Sequence edits to a minibinder against a Uma2 family endonuclease

The target was a Uma2 family endonuclease from Oscillatoriales, possibly a single domain of it.

Target sequence: MAIDLIQPKQKFILTDISWDAYETIVKVLQNRSVRLTYDRGTLEMIGPPYRHQRYKTLMGSFIKILAEERSIPLINPGSMTFKRQDLERGLEPDECFYIQNASAVMGKAEIDLTRDPPPDLAIEIEIGNTSLNRISIYDALGVPEVWCYDGITLKVYLLAKEERGKLKQRFTFPFLPLPEFMQFVRQAEVVDDTTLFQSFRDWVKKGFR

Starting binder sequence: MRYEFEPDDDDDDDDDFIDWDDFDDDVHYYEVKYIDDDDDVWAQIEFYDADDNLRRRYRYRYRYR

Structure prediction before any mutation:
């Protein structure tokens, strides 16, 4: 097998963590390279390895290039924690985007999930040997679509729970051929970002040909 | 130069390409896999419902263009 699953550098699990303690830890660590996941008293802290960080930034860049070339408005909030005290759940997506809901958050000083929508799309670079189910947290927070890449397989979760029940209204970028998109992502092992961004942009400009 | 995935010519499925705009309401997630056999390169896309039952499978042969 030429490509292995992504493993954490360090992992810590803390139990019996109150909501107030979780919020304090989020604030203290906001400028550190640590991924936090909180689920009803359990806090998982993961030091993401280089490959995770590389795929995370690459996928974020590809989505922004795609949106730019297709003139699709989007807002990328950067490193931001999405959390709900009433659900006792929180996490920081690897990447996330407001697309259909871009206008609902444009110009706001802060995003508050009690009043504002969650992102339309979240990107997860999966790290193996984790204790918490991040997809279940996205589902609880109301994120309708999550792309989860583990270094080998891309899973696209369609989490929308709408009264209309039509999933195609919740697909971001339904025109994007995902197998070819994955080929660009996998090239990160052997191609520099400058070359890769140029080739990806060219591919998008030429209608995915 | 680039490669494109194309439907498998030997596949009896009526649906040569995924219509990304016409998804089944039963679909909860789908997986995209890249399969590299010495003679062939394939992409496989499998659609699953919330109970992890496979609903649809598409296979595409990767062709040089």
């Amino acid at each position: 097998m030429a490509i292995d699953l992504i493993q954490p550098k360090q992992k810590f699990i803390l139990t019996d963590i109150s909501w107030d303690a979780y919020e304090t830890i989020v604030k203290v660590l906001q400028n550190r390279s640590v991924r936090l996941t909180y689920d009803r008293g359990t806090l998982e802290m993961i030091g993401p390895p280089y490959r995770h960080q590389r795929y995370k930034t690459l996928m974020g860049s590809f989505i922004k290039i795609l949106a730019e070339e297709r003139s699709i408005p989007l807002i990328n909030p950067g490193s931001m924690t999405f959390k709900r005290q009433d659900l006792e759940r929180g996490l920081e997506p690897d990447e996330c985007f407001y697309i259909q809901n871009a206008s609902a958050v444009m110009g706001k000083a802060e995003i508050d999930l009690t009043r504002d929508p969650p992102p339309d799309l979240a990107i997860e670079i999966e790290i193996g040997n984790t204790s918490l189910n991040r997809i279940s947290i996205y589902d609880a927070l109301g994120v309708p679509e999550v792309w989860c890449y583990d270094g080998i397989t891309l899973k696209v979760y369609l989490l929308a729970k709408e009264e209309r029940g039509k999933l195609k209204q919740r697909f971001t970028f339904p025109f994007l051929p995902l197998p070819e998109f994955m080929q660009f992502v996998r090239q990160a092992e052997v191609v520099d970002d400058t070359t890769l961004f140029q080739s990806f942009r060219d591919w998008v400009k030429k209608g995915f040909r | 130069m680039r490669y494109e995935f194309e439907p498998d010519d030997d596949d009896d499925d009526d649906d040569d390409f995924i219509d990304w705009d016409d998804f089944d309401d039963d679909v909860h997630y789908y997986e995209v896999k890249y399969i590299d056999d010495d003679d062939d390169v394939w992409a496989q896309i499998e659609f699953y419902d919330a109970d992890d039952n496979l609903r649809r499978r598409y296979r595409y042969r990767y062709r040089y263009r």

All structures were computer models, and every effect on binding was predicted from them rather than measured.

The first step, H28F in the binder's second strand, was predicted to be neutral. Both side chains allowed a backbone hydrogen bond to target L158. Phenylalanine also lay against target Y157 and L159, but this added contact brought no evident gain, and the starting design remained the template, the best design so far.

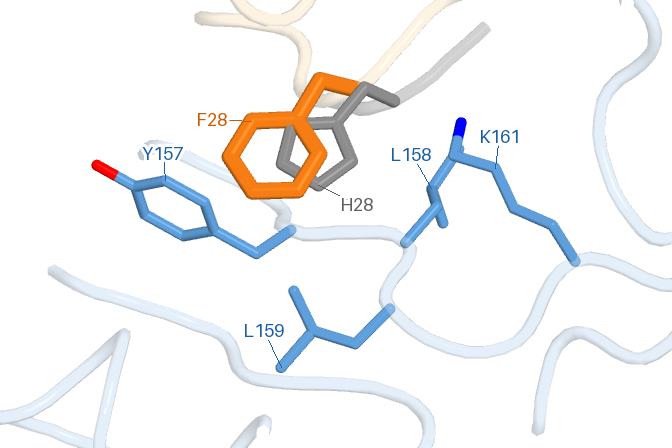
H28F beside target Y157, L158 and L159, with the old side chain in gray, the new one in orange and target residues in blue. Dashes in these pictures mark polar contacts in a single prediction; some don't hold up in repeat predictions, and the text doesn't count them.

With E31R, in the same strand, predicted affinity fell. The glutamate had rested against target T153 and formed a salt bridge with K155, whereas the arginine variant could not be placed reliably. Setting a positive charge opposite the lysine probably turned attraction into repulsion.

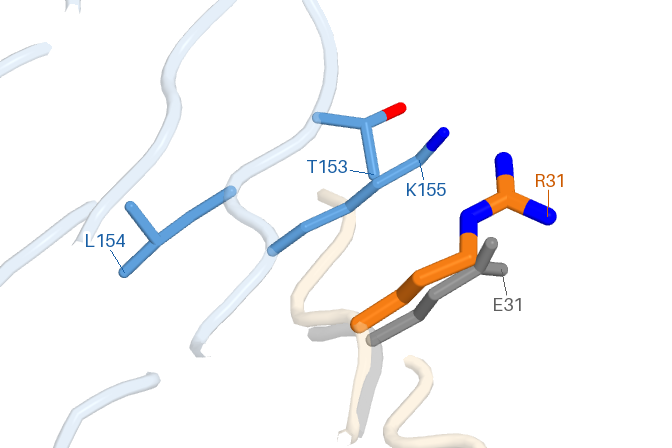
E31R with target T153, L154 and K155.

Combining the loop edit F23L with H28F was favored by the calculation. Leucine kept the contact with target F171, and F28 again reached target Y157 and L159. Since H28F alone had been neutral, the gain presumably came from F23L or the pairing, although the contacts did not show how. Both edits entered the template.

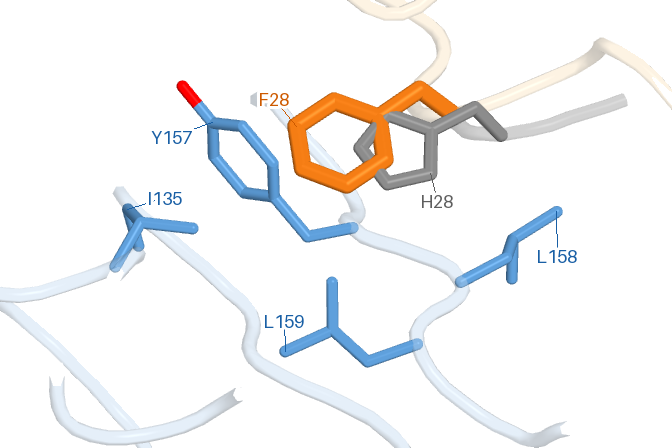
H28F with target I135, Y157, L158 and L159.

The loop edit D9P left the ranking essentially unchanged and was not kept. Neither residue made lasting contact with the target. A hydrogen bond involving backbone appeared elsewhere, between binder Y34 and target R186, without apparent benefit.

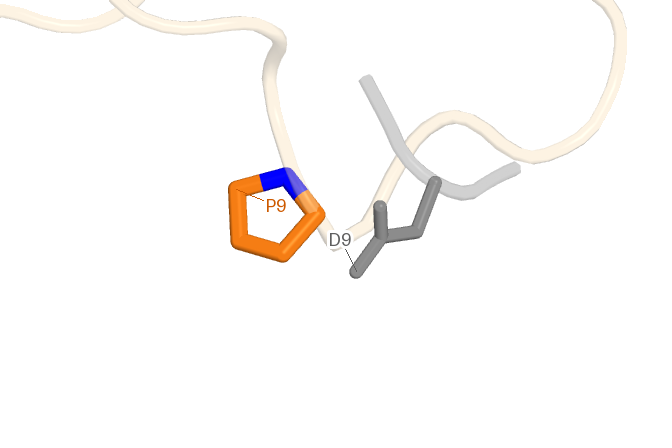
D9P, with no target residue near enough to draw.

D24H, also in a loop, was predicted to be deleterious. Neither aspartate nor histidine engaged the target consistently, so the contacts offered no explanation.

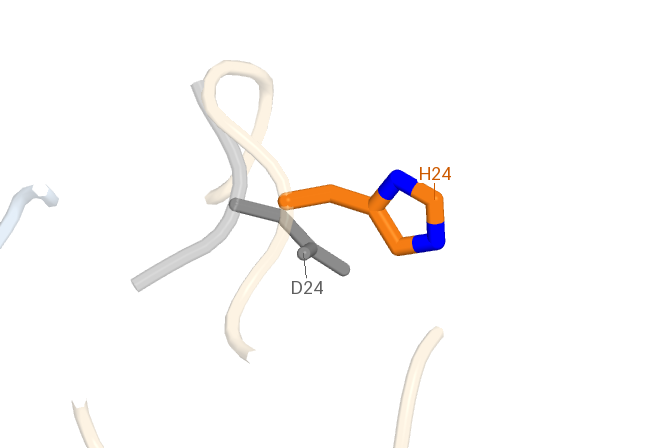
D24H, with no target residue in drawing range.

At the next position, D25P strengthened the modelled interaction and was carried forward. The aspartate had made no persistent contact, while proline grazed target L167. So light a touch seemed insufficient as a cause, and proline may instead have helped by restricting the loop's backbone to a suitable shape.

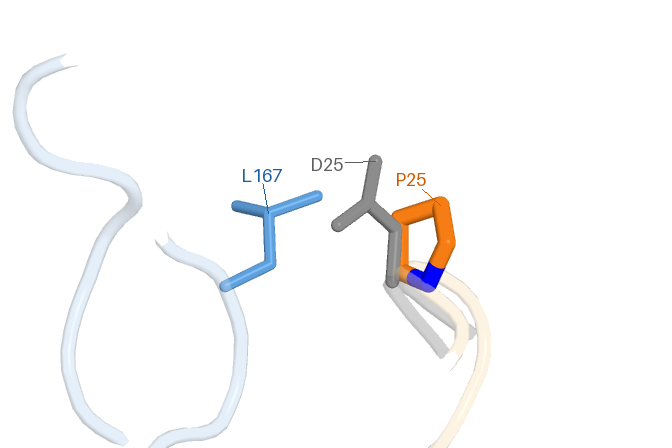
D25P near target L167.

The following step, P25L, ranked worse. Leucine brushed target G165 as well as L167, and binder Y34 gained a hydrogen bond to the backbone of target P179. That a larger nonpolar residue could not substitute supported the inference that proline's rigidity mattered, and P25 stayed.

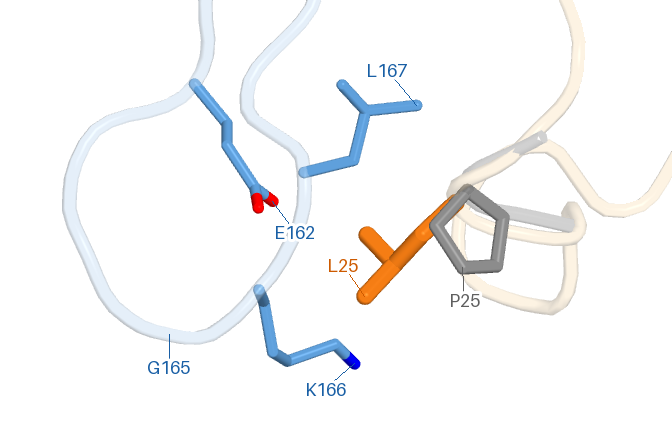
P25L with target E162, G165, K166 and L167.

The calculation was indifferent to D13S, which was not adopted. This loop position had no stable target contact with either residue, and a new hydrogen bond involving backbone, between binder V27 and target K168, brought no evident advantage.

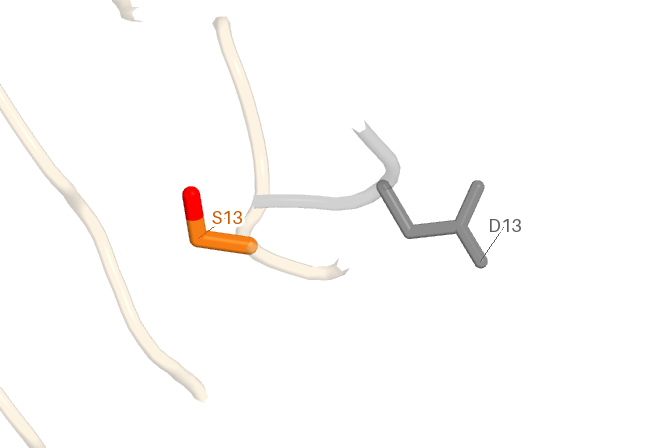
D13S, with the old binder laid onto the new pose and no target residue close enough to draw.

Y29W and Y34T, made together in the second strand, were predicted to be neutral. Tryptophan lay against target K155 and Y157 as tyrosine had, but the salt bridge from binder E31 to K155 disappeared. Threonine retained contact with target R186 and gave up Q183. This step alone could not distinguish small effects from opposing ones, and the template stood.

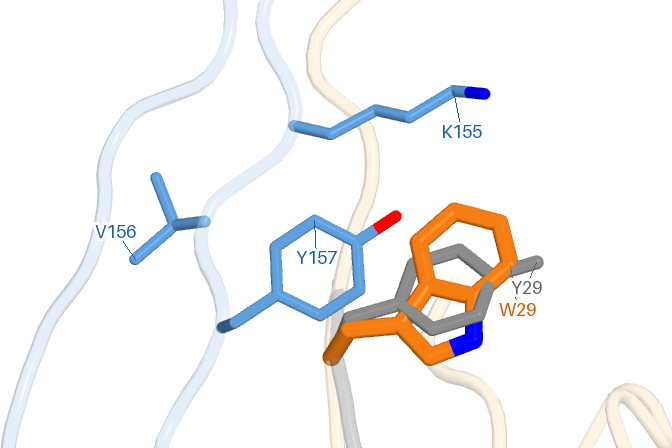
Y29W with target K155, V156 and Y157.

Predicted affinity fell when L23N was paired with Y29F. In the template's model, L23 lightly touched target L158 and Q169, whereas asparagine skimmed G165, L167 and K168. F29 preserved the contacts with target K155 and Y157. Either a more polar loop residue or loss of the tyrosine hydroxyl could have been responsible.

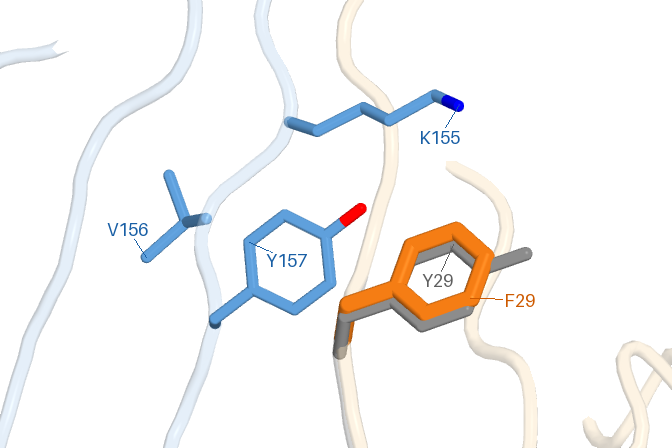
Y29F with target K155, V156 and Y157.

E31Q with Y62L, the latter in the fourth strand, was disfavored by the calculation. Glutamine still met target T153 and K155 but, being uncharged, formed no salt bridge. The faint contact at binder position 62 shifted from target E180 to P179, and binder V32 lost contact with target L178. The missing charge was a plausible cause, in keeping with E31R, but was not isolated.

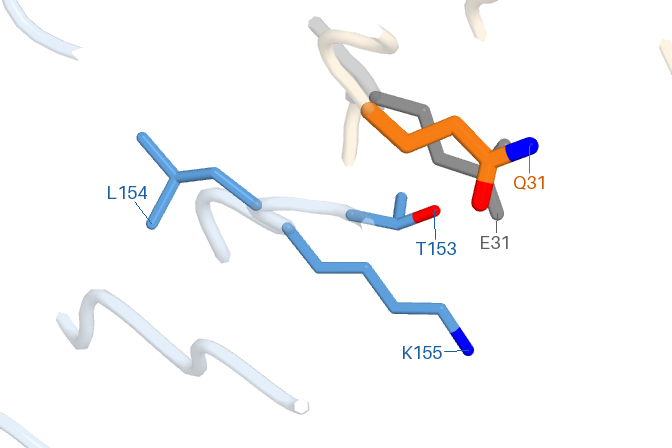
E31Q with target T153, L154 and K155.

Reversing a charge in the first strand with R2D made no appreciable difference to predicted affinity. Arginine had only grazed target R209, and aspartate formed no lasting contact despite its complementary charge. R2 was retained.

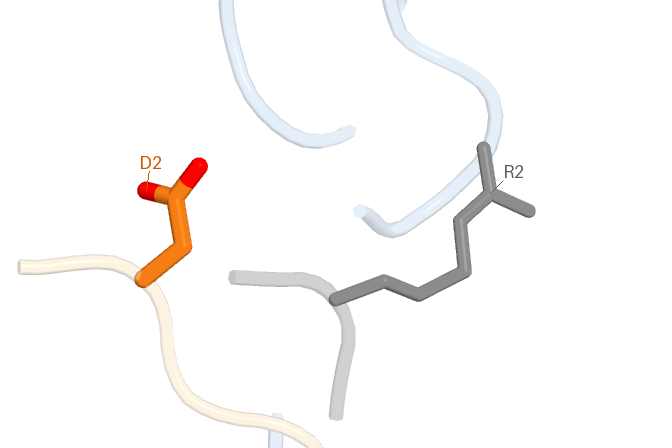
R2D, with the old binder laid onto the new pose and no target residue near enough to show.

Y29W on its own weakened the modelled interaction. The contacts with target K155 and Y157 persisted, but binder E31 again lost its salt bridge, suggesting that the bulkier ring disturbed the neighboring charge pair. Because the same template had tolerated Y29W alongside Y34T, the threonine had probably offset this cost.

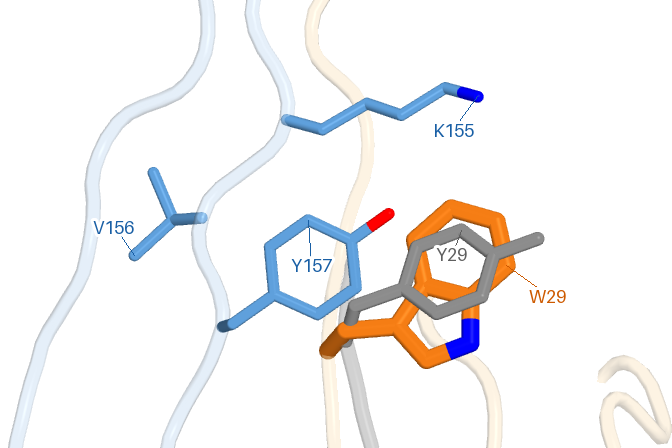
Y29W alone, with target K155, V156 and Y157.

Y34L was predicted to be beneficial and joined the template. Leucine kept the tyrosine's contacts with Q183 and R186 on a target helix and added M182. Binder D36 gained a salt bridge to R186, while Y29 lost contact with target K155. Together with the apparent compensation by threonine, this suggested that a smaller, nonaromatic side chain fitted the helix better, with leucine also supplying a nonpolar partner for the methionine.

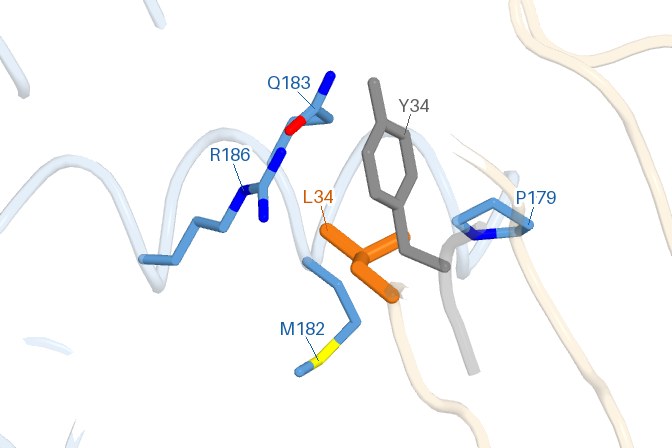
Y34L with target P179, M182, Q183 and R186.

D9P and D13S together ranked about level with the new template, much as each had singly with an earlier one. Neither loop position held the target, and binder L23 lost its contact with target Q169 at no clear cost. The pair was not kept.

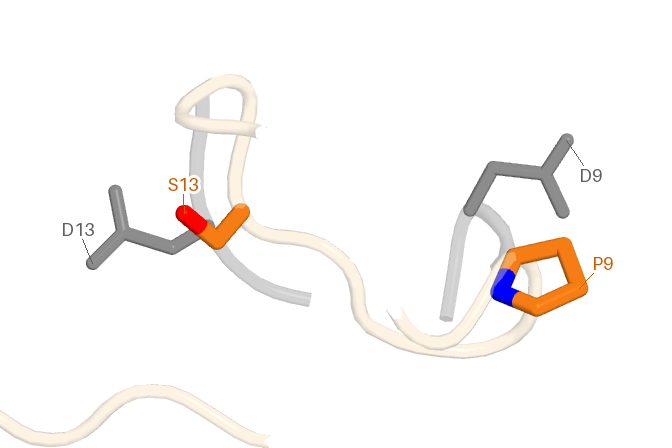
D9P and D13S, with no target residue close enough to draw.

R2E with the loop edit D14G was predicted to be neutral, leaving the template as it was. Glutamate gave up the arginine's contact with target R209, and binder position 14 stayed unengaged. Elsewhere, binder Y29 regained target K155 and F5 lost target P179. As with R2D, an acidic residue found no salt bridge here.

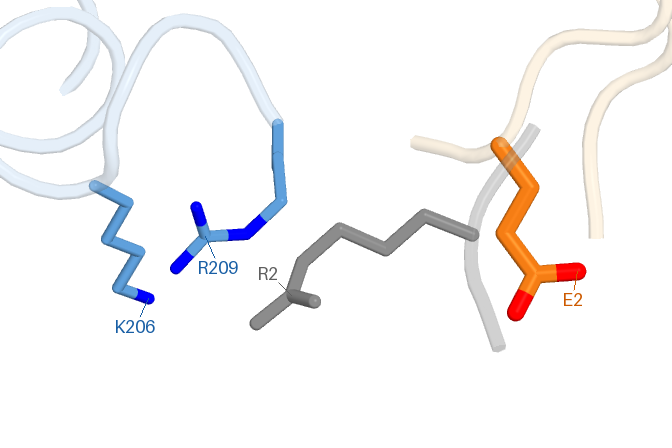
R2E with target K206 and R209.

The best design carried F23L, D25P, H28F and Y34L. It ranked far better than the starting binder, and its interface was predicted with confidence.

Final binder sequence: MRYEFEPDDDDDDDDDFIDWDDLDPDVFYYEVKLIDDDDDVWAQIEFYDADDNLRRRYRYRYRYR

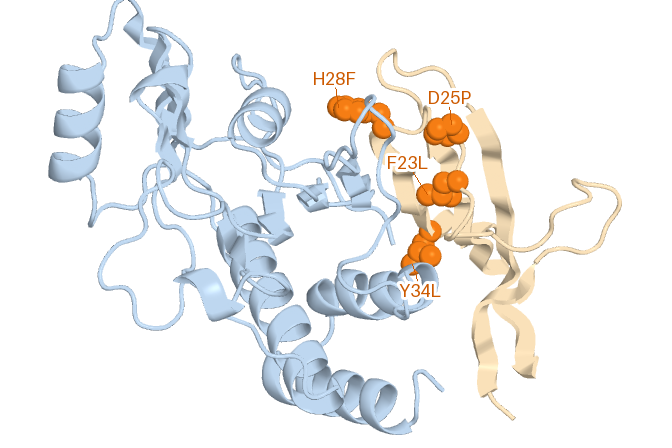
The final complex, with the target in pale blue, the binder in pale orange and the side chains that differ from the start as orange spheres.

For this target, the predictions favored a binder strand paired with a target strand, with binder F28, Y30 and V32 making backbone hydrogen bonds to target L158, V156 and L154, respectively. Nonpolar contacts surrounded this pairing: binder Y30 and V32 met target L178, V32 also met M182, and binder F5, A43 and I45 covered target P179. Apart from position 28, where histidine and phenylalanine ranked alike when compared directly, these binder residues were never varied, so their importance was inferred from the models alone.

Among the edited positions, the calculations favored glutamate at 31 opposite target K155, tyrosine beside it at 29, and leucine at 34 against target M182 and Q183, with binder D36 pairing with target R186. In the preceding loop they favored proline at 25 and, less certainly, leucine at 23. They argued against arginine at 31, histidine at 24, leucine at 25 and tryptophan alone at 29, while L23N with Y29F and E31Q with Y62L were disfavored only as pairs. The edits tried at binder positions 2, 9, 13 and 14 offered no predicted gain.